A nanobody against a DUF7673 domain-containing protein

A protein surface that mixes charged and nonpolar groups poses a double problem. A binder gains by covering the nonpolar parts, but each charge that it shields from water needs a polar partner in return. The site studied here, on a DUF7673 domain-containing protein, was of this kind, with acidic, basic and hydrophobic side chains interspersed over helices and an adjoining loop.

The target sequence was: MEDRVRFALEKLLNVAHGDSGQSRRVANFILAWWNAEVHGGFDLTDLANLDRDVCEDMVTVFAWLAREEDVVYPDAYKPEIIQIIRRWRPHIEID

The starting nanobody was: DVQLVESGGGLVQPGGSLRLSCVASGFTLSKYRMGWVRQAPGKGLEWVSYILIAGFAMYADSVEGRFAISRDNAKNTLYLQMNRLKPEDTAVYYCAKEYYSSDSSGSFRFEIAGQGTQVTVSS

Here is the predicted structure of the unmutated complex.
């Protein structure tokens, strides 16, 4: 993962750790990537309810992910993602 | 050679404060996730705090609100401001650098290279 994509992903992770409606929508994006079967998907119409720079960061991550030939997960950010699950999916057990 | 030199530990009473420093050499500190881990007597390593490449801080629940991580990229130095210290904060504190693996796992790992600095909180 190149530095530009890592920076975009880290910015999204930081937004998702907040407590706003935007934080919840960004968490939905990250968790759809992490495990959509468990955590649900991302509603594309939510892009209209996000700041422009947040949307651009999502585009950066999504474009990179779309070019990967194999299934890849953001395993390097598991600690951050676990905290997002605790905040936005408090009824799901974390293994 | 990657080197991490921790300092700023000491003996302090409960409720006191300490500021830890970690001077890095052999690499550019701002290119990696950097953090602090600690080892209490008779226990394993416990992560305390780390700073993302973009500059956002993450904290363990046990220290959130009391500790503040920061970095000075010009001095290639990482800091940990520790406030309202408790006896359970007693440990050797190590500066840790993200170890990036090129394998397909993409797993995040921390590397300890220094001697650590002792923090003792005792009445």
């Amino acid at each position: 993962m190149e530095d530009r994509v890592r920076f975009a992903l880290e910015k999204l992770l930081n937004v998702a750790h907040g407590d706003s409606g935007q934080s919840r929508r960004v968490a939905n994006f990250i968790l759809a990537w992490w495990n959509a079967e468990v955590h649900g998907g991302f509603d594309l119409t939510d892009l209209a309810n996000l700041d422009r720079d947040v949307c651009e960061d999502m585009v950066t991550v999504f474009a990179w992910l779309a070019r990967e030939e194999d299934v890849v997960y953001p395993d390097a950010y598991k600690p951050e993602i676990i905290q997002i699950i605790r905040r936005w999916r408090p009824h799901i057990e974390i293994d | 050679d990657v080197q991490l030199v921790e300092s700023g530990g000491g003996l302090v009473q409960p409720g006191g404060s300490l500021r830890l420093s970690c001077v890095a050499s052999g690499f550019t500190l701002s290119k990696y996730r950097m953090g602090w881990v600690r080892q209490a007597p008779g226990k394993g390593l416990e992560w305390v705090s780390y700073i993302l490449i973009a500059g956002f801080a993450m904290y363990a629940d046990s220290v959130e609100g009391r500790f503040a991580i920061s970095r000075d990229n010009a001095k290639n130095t990482l800091y940990l401001q520790m406030n309202r210290l408790k006896p359970e904060d007693t440990a050797v504190y190590y500066c840790a650098k993200e170890y990036y693996s090129s394998d397909s796992s993409g797993s995040f790992r921390f590397e300890i290279a220094g001697q650590g600095t002792q923090v003792t909180v005792s009445s």

Nothing was measured at the bench; all structures and effects on binding were a model's predictions. A script chose the mutations, and each mutant was made from and compared with the best design so far, called the incumbent. Residues were numbered sequentially along each chain, without antibody conventions.

The M58V mutant was inferior to the starting design by the score. The binder's Met58 had rested against target His17 and Glu80, and with valine there the binder could not be placed reliably. A short, branched side chain probably lacked the reach of the flexible methionine.

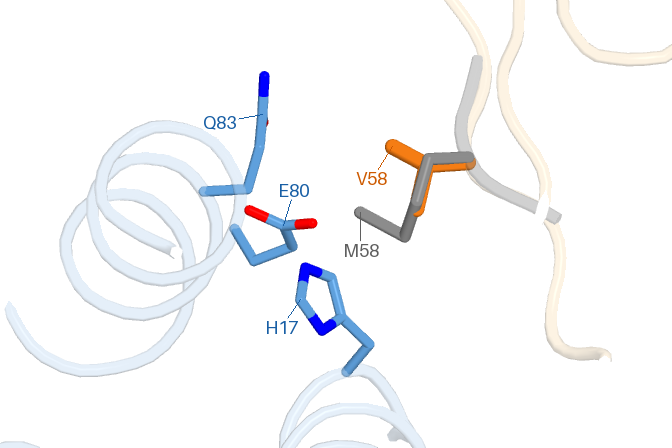
M58V near target His17, Glu80 and Gln83, with the old side chain in gray, the new one in orange and target residues in blue. In every panel, a dashed line is a polar contact in that particular model; a bond that most other predictions lack is treated as absent in the text.

R33G proved far inferior by the score. The binder's Arg33 had formed a salt bridge with target Glu80, donated a hydrogen bond to the backbone of Ala76 and lain against Tyr77. Glycine left the binding geometry uncertain. Those interactions apparently outweighed any repulsion from the target's nearby Arg6.

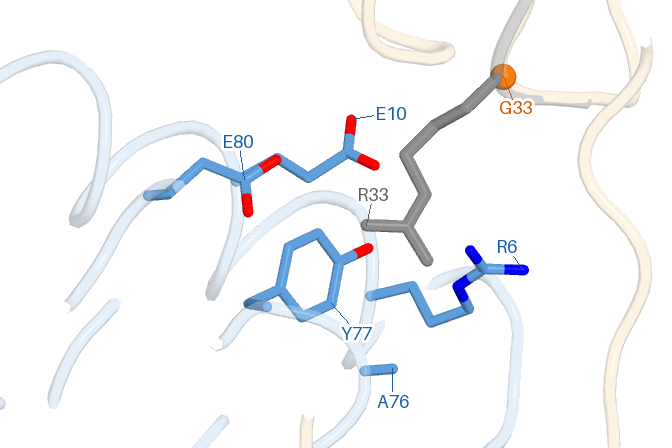
R33G laid onto the earlier design's pose, with target Arg6, Glu10, Ala76, Tyr77 and Glu80.

With M58N, the score marked the design as inferior. No dependable arrangement of the complex emerged, so new contacts could not be assigned. Asparagine is shorter and more polar than methionine, and presumably made a poor substitute against target His17 and Glu80.

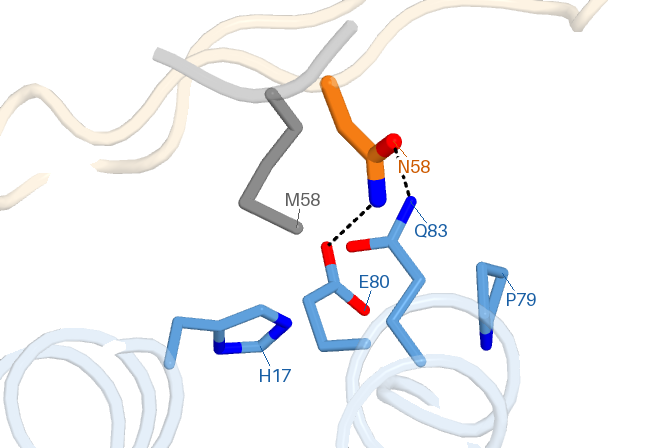
M58N beside target His17, Pro79, Glu80 and Gln83.

D103I was superior by the score and became the incumbent. The binder's Asp103 had held no consistent contact, whereas Ile103 nestled among target Glu2, Val5, Arg6, Trp64 and Pro74. Its main chain hydrogen-bonded to Glu2 and to the backbones of Asp75 and Ala76. Elsewhere, the backbone of binder Lys31 gained a hydrogen bond to target Arg6 and binder Tyr100 gained one to target Glu2, while binder Phe108 left target Ala76. The likely explanation was that a largely nonpolar patch, where a carboxylate would be costly to bury, accepted isoleucine and drew the loop into hydrogen-bonding range.

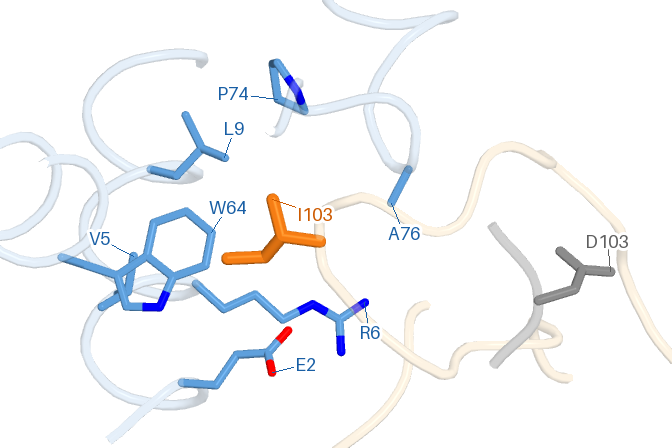
D103I with the old binder laid onto the new pose, among target Glu2, Val5, Arg6, Leu9, Trp64, Pro74 and Ala76.

S104G gave a mutant inferior to this incumbent by the score. The binder's Ser104 had touched target Val72, but glycine found no lasting partner. Hydrogen bonds from binder Lys31 to target Arg6, and from binder Tyr100 and Ile103 to target Glu2, also disappeared, suggesting that glycine had loosened the loop.

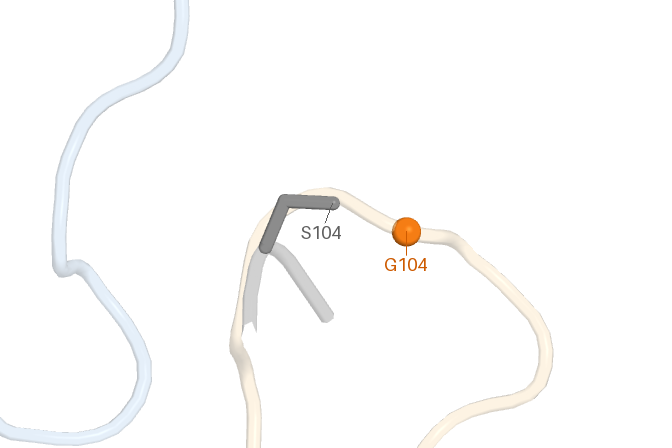
S104G with the old binder laid onto the new pose and no target residue near enough to draw.

F56Y left the score about level and was not retained. Tyrosine lay against target Glu10, Lys11 and Asn14, just as phenylalanine had. The ring seemed to do the work, since the added hydroxyl found no hydrogen bond to the target despite its polar surroundings.

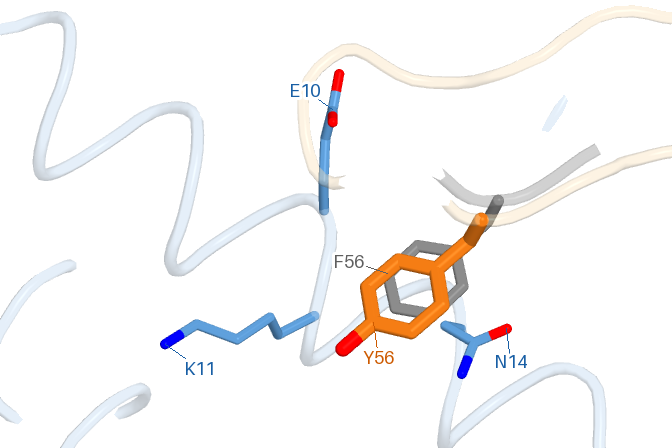
F56Y alongside target Glu10, Lys11 and Asn14.

By the score, S104M was far inferior. Methionine kept the contact with target Val72, and binder Met58 picked up one with target Glu80. However, binder Tyr100 and Ile103 lost their hydrogen bonds to target Glu2, and Ile103 no longer rested against it. The larger side chain may have displaced the neighboring part of the loop.

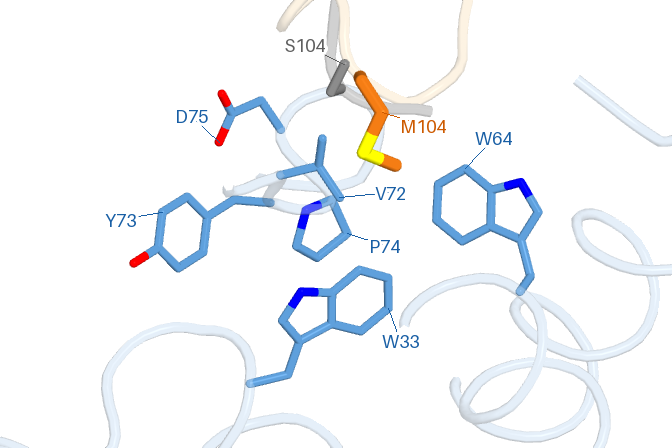
S104M among target Trp33, Trp64, Val72, Tyr73, Pro74 and Asp75.

The S105R mutant came out far inferior by the score. The binder's Ser105 had only grazed target Asp75 and Ala76, yet arginine left the complex without a well-defined geometry. Pairing with Asp75 might have been expected, and the sparse contacts did not explain the size of the loss.

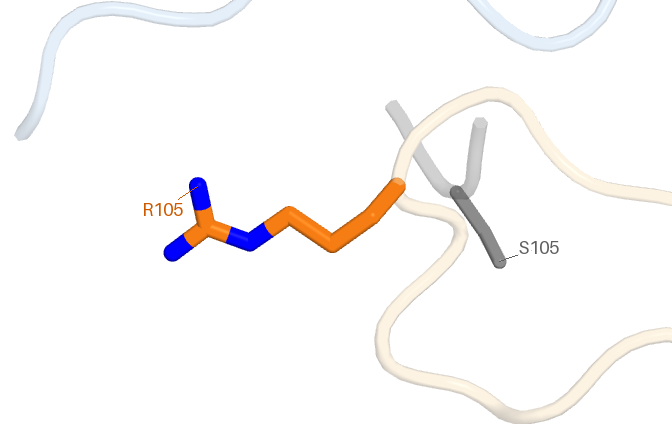
S105R, with no target residue near enough to draw.

Y100K was roughly equal to the incumbent by the score, so tyrosine stayed. The binder's Tyr100 had hydrogen-bonded to target Glu2 and leaned on Arg6 and Ala76, while lysine made no persistent contact. Target Arg6 lost its hydrogen bond to the backbone of binder Lys31 but gained one to binder Ser101, which perhaps compensated in part.

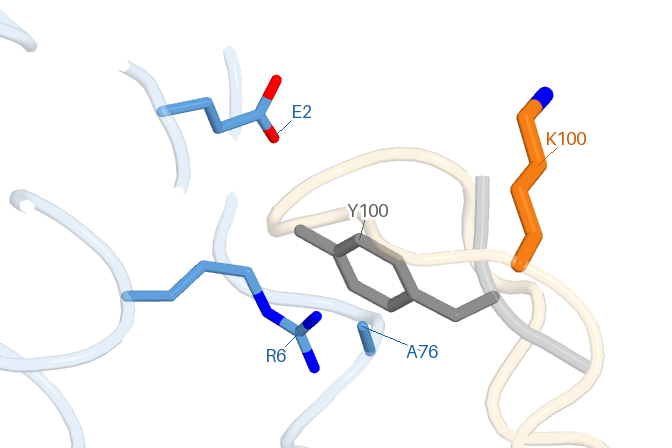
Y100K near target Glu2, Arg6 and Ala76.

For R33E, the result was far inferior by the score, and the binder's placement became uncertain. Glutamate could in principle have attracted target Arg6. It also removed the arginine that engaged target Ala76, Tyr77 and Glu80, and probably replaced the salt bridge with repulsion between two carboxylates.

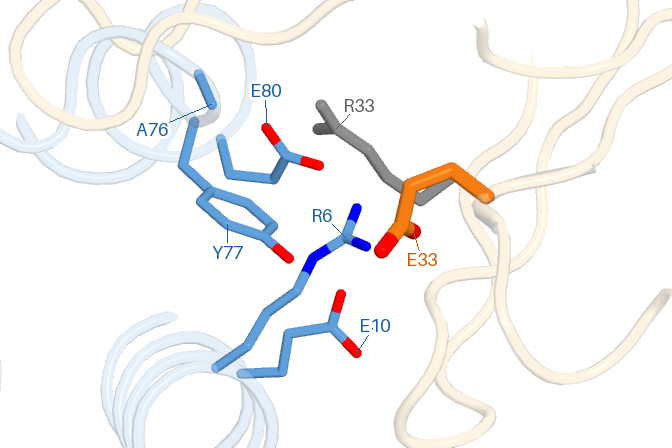
R33E laid onto the earlier design's pose, with target Arg6, Glu10, Ala76, Tyr77 and Glu80.

F108L yielded a design superior by the score, and the mutation joined D103I in the incumbent. Leucine sat against target Pro79, as phenylalanine had, and the gains appeared elsewhere. Binder Gly106 formed a main-chain hydrogen bond with the backbone of target Ala76, and binder Met58 reached target Gln83. The smaller side chain may have let the loop settle closer while preserving a nonpolar contact.

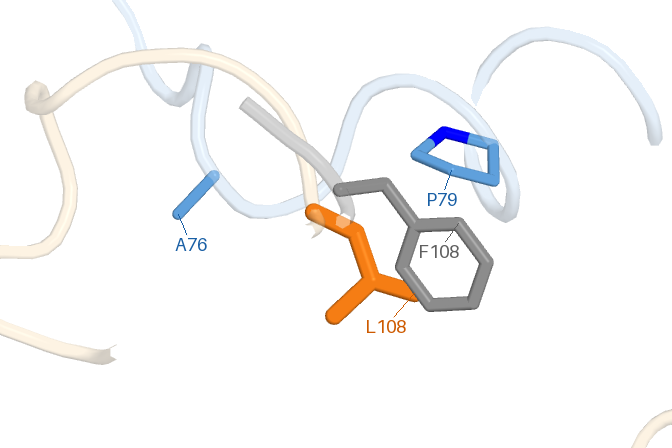
F108L beside target Ala76 and Pro79.

S104G, made on this new background, was far inferior by the score. The contact with target Val72 vanished, binder Lys31 lost its hydrogen bond to target Arg6, and binder Tyr100 let go of target Glu2 and Arg6. New contacts, from binder Tyr100 to target Ala76 and binder Met58 to target His17, evidently did not make up for this.

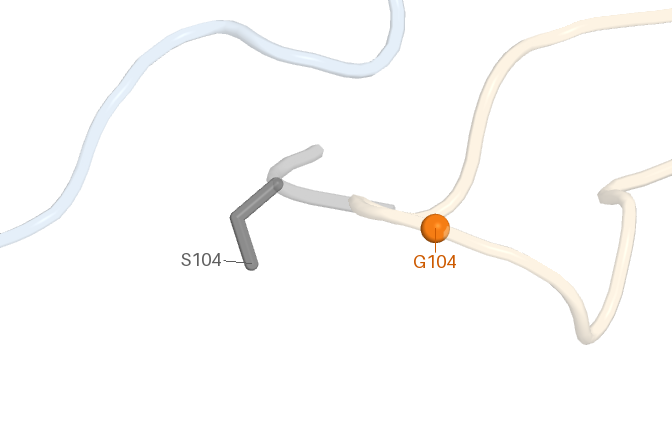
S104G with the old binder superposed on the new pose and no target residue within drawing distance.

The score placed G106Y as far inferior to the incumbent. Tyrosine merely brushed target Asp75, and the backbone hydrogen bond that glycine had made with target Ala76 was gone, as was that from binder Lys31 to target Arg6. Close approach of the two main chains probably depended on glycine's small size or conformational freedom.

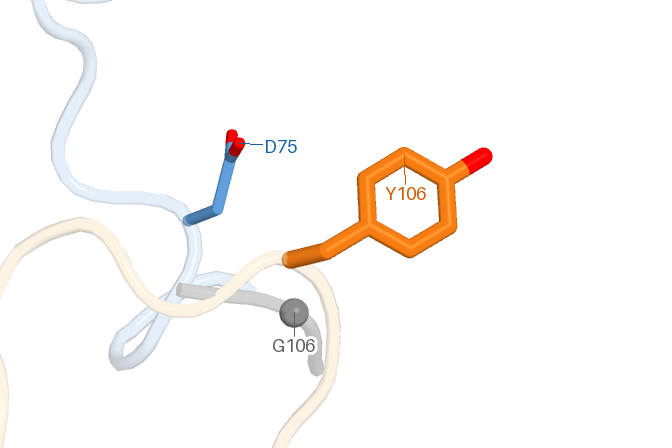
G106Y next to target Asp75.

Y100K, now in the presence of F108L, was about on a par with the incumbent by the score and was not adopted. Lysine gave up tyrosine's hydrogen bond to target Glu2 and its contact with Arg6, while binder Ser101 again bonded to that arginine. The tyrosine's contacts thus appeared replaceable, so their loss alone was unlikely to explain the results at position 104.

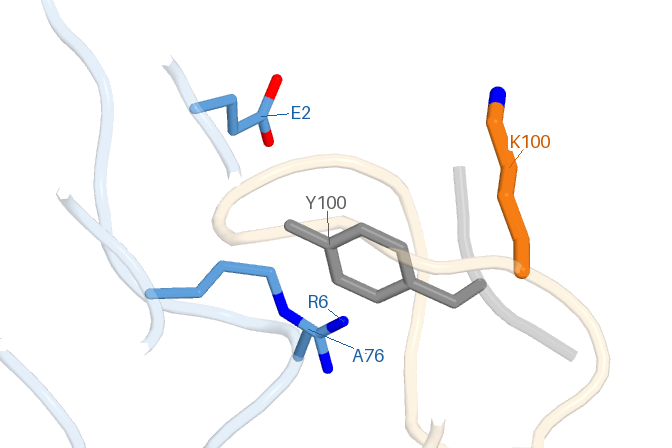
Y100K shown with target Glu2, Arg6 and Ala76.

A54V was superior by the score and was carried forward with D103I and F108L. The binder's Ala54 had offered only a backbone hydrogen bond to target Glu10. Valine kept that bond and also fitted against target Phe7, Glu10 and Lys11. Its two extra carbons plausibly covered part of the aromatic ring and the hydrocarbon stems of the charged residues.

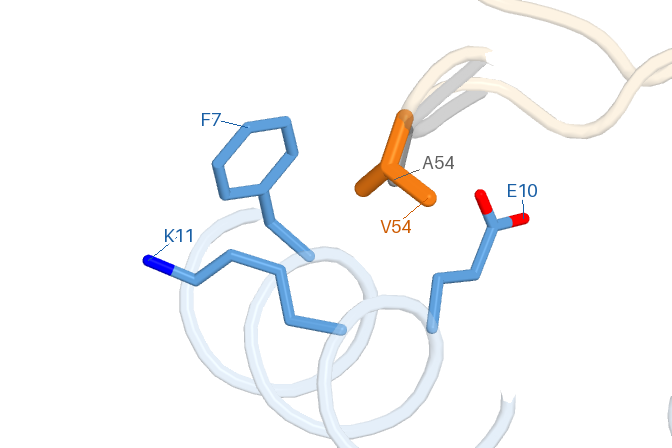
A54V against target Phe7, Glu10 and Lys11.

Introduced into this triple mutant, S104G was far inferior by the score. Serine had made only glancing contact with target Val72, Tyr73 and Asp75, and glycine held none steadily. Binder Tyr100 and Ile103 lost their hydrogen bonds to target Glu2, and binder Ile53 left target Arg6, although binder Met58 gained target Pro79. Serine seemed to matter more for the shape of the loop than for its own contacts.

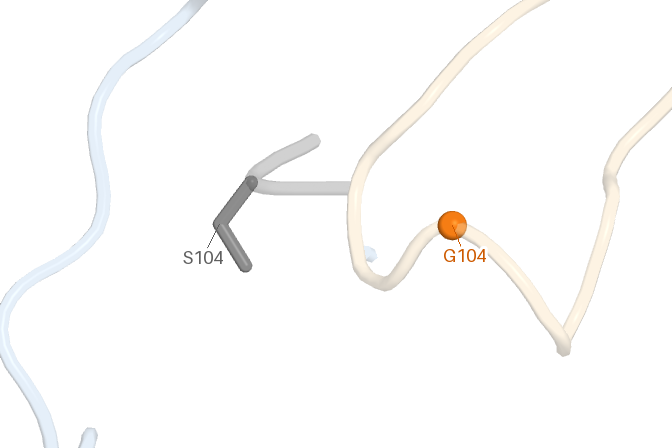
S104G with the old binder overlaid on the new pose and no target residue close enough to appear.

L52G produced a design inferior by the score. The binder's Leu52 had spanned target Glu10 and Glu80, whereas glycine scarcely reached Glu10. Binder Ile103 traded target Arg6 for Leu9, and binder Met58 met target Pro79. Removing the leucine probably left a gap that these adjustments could not fill.

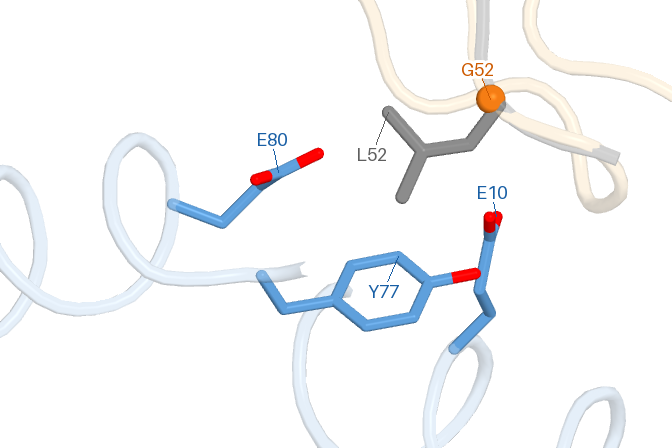
L52G near target Glu10, Tyr77 and Glu80.

R33I was, by the score, far inferior, and no trustworthy binding geometry was found. Isoleucine offered nonpolar bulk that might have suited target Tyr77, but it could supply neither the salt bridge to Glu80 nor the hydrogen bond to Ala76. Together with the glycine and glutamate mutants, this pointed to a need for arginine's long reach and charged tip.

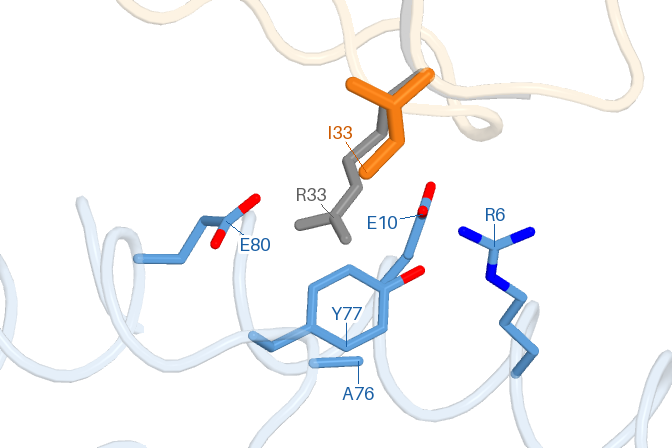
R33I laid onto the earlier design's pose, with target Arg6, Glu10, Ala76, Tyr77 and Glu80.

The I53R mutant turned out far inferior by the score. The binder's Ile53 had lain across target Arg6, Phe7 and Glu10, with a backbone hydrogen bond to Glu10, and the mutant could not be positioned with confidence. Despite the acidic residues nearby, arginine probably spoiled a nonpolar fit and brought a like charge toward Arg6.

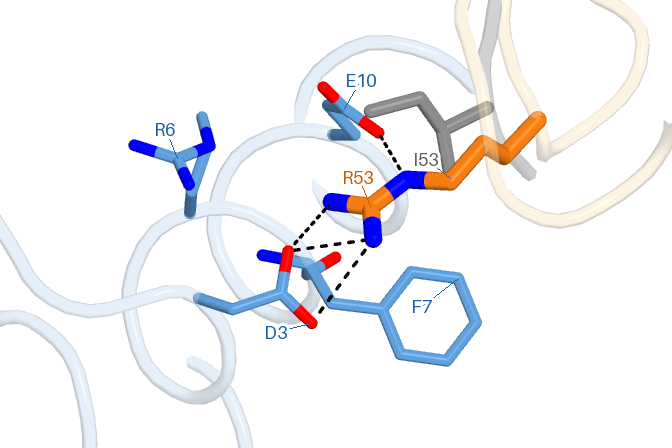
I53R among target Asp3, Arg6, Phe7 and Glu10.

The best design overall was therefore D103I/F108L/A54V. It was far superior to the starting nanobody by the score, although its interface was predicted with only moderate confidence.

Its sequence was: DVQLVESGGGLVQPGGSLRLSCVASGFTLSKYRMGWVRQAPGKGLEWVSYILIVGFAMYADSVEGRFAISRDNAKNTLYLQMNRLKPEDTAVYYCAKEYYSSISSGSLRFEIAGQGTQVTVSS

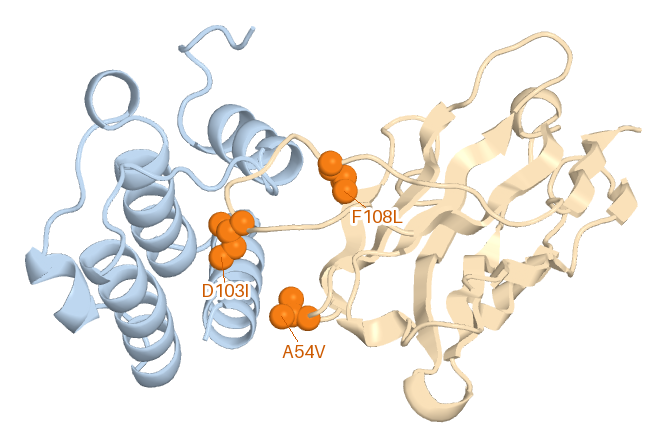
The whole final complex, with the target in pale blue, the binder in pale orange and the side chains that differ from the start as orange spheres.

The predictions favored a binder that combined a charged anchor with closely fitted nonpolar side chains. The anchor was binder Arg33, directed at target Glu80, Tyr77 and the backbone of Ala76. On the nonpolar side, they favored isoleucine at binder position 103 for the target patch around Val5, Trp64 and Pro74, and binder Leu52, Ile53 and Val54 along the target helix bearing Phe7 and Glu10. Leucine was preferred to phenylalanine at binder position 108, and the long methionine to shorter residues at 58. Either phenylalanine or tyrosine served at 56, and either tyrosine or lysine at 100. The modelled interface also included a hydrogen bond from binder Tyr50 to target Glu80 and a salt bridge from binder Glu98 to target Arg6, though neither position was varied.

The predictions also favored keeping binder Ser104, Ser105 and Gly106, in the loop whose main chain paired with target Asp75 and Ala76. They argued against glycine or methionine at 104, arginine at 105 and tyrosine at 106, and against replacing Arg33, stripping the side chain from 52 or putting arginine at 53. Nearby opposite charges were a poor guide on this surface, where every predicted gain came from a modest aliphatic side chain that preserved or added backbone hydrogen bonds.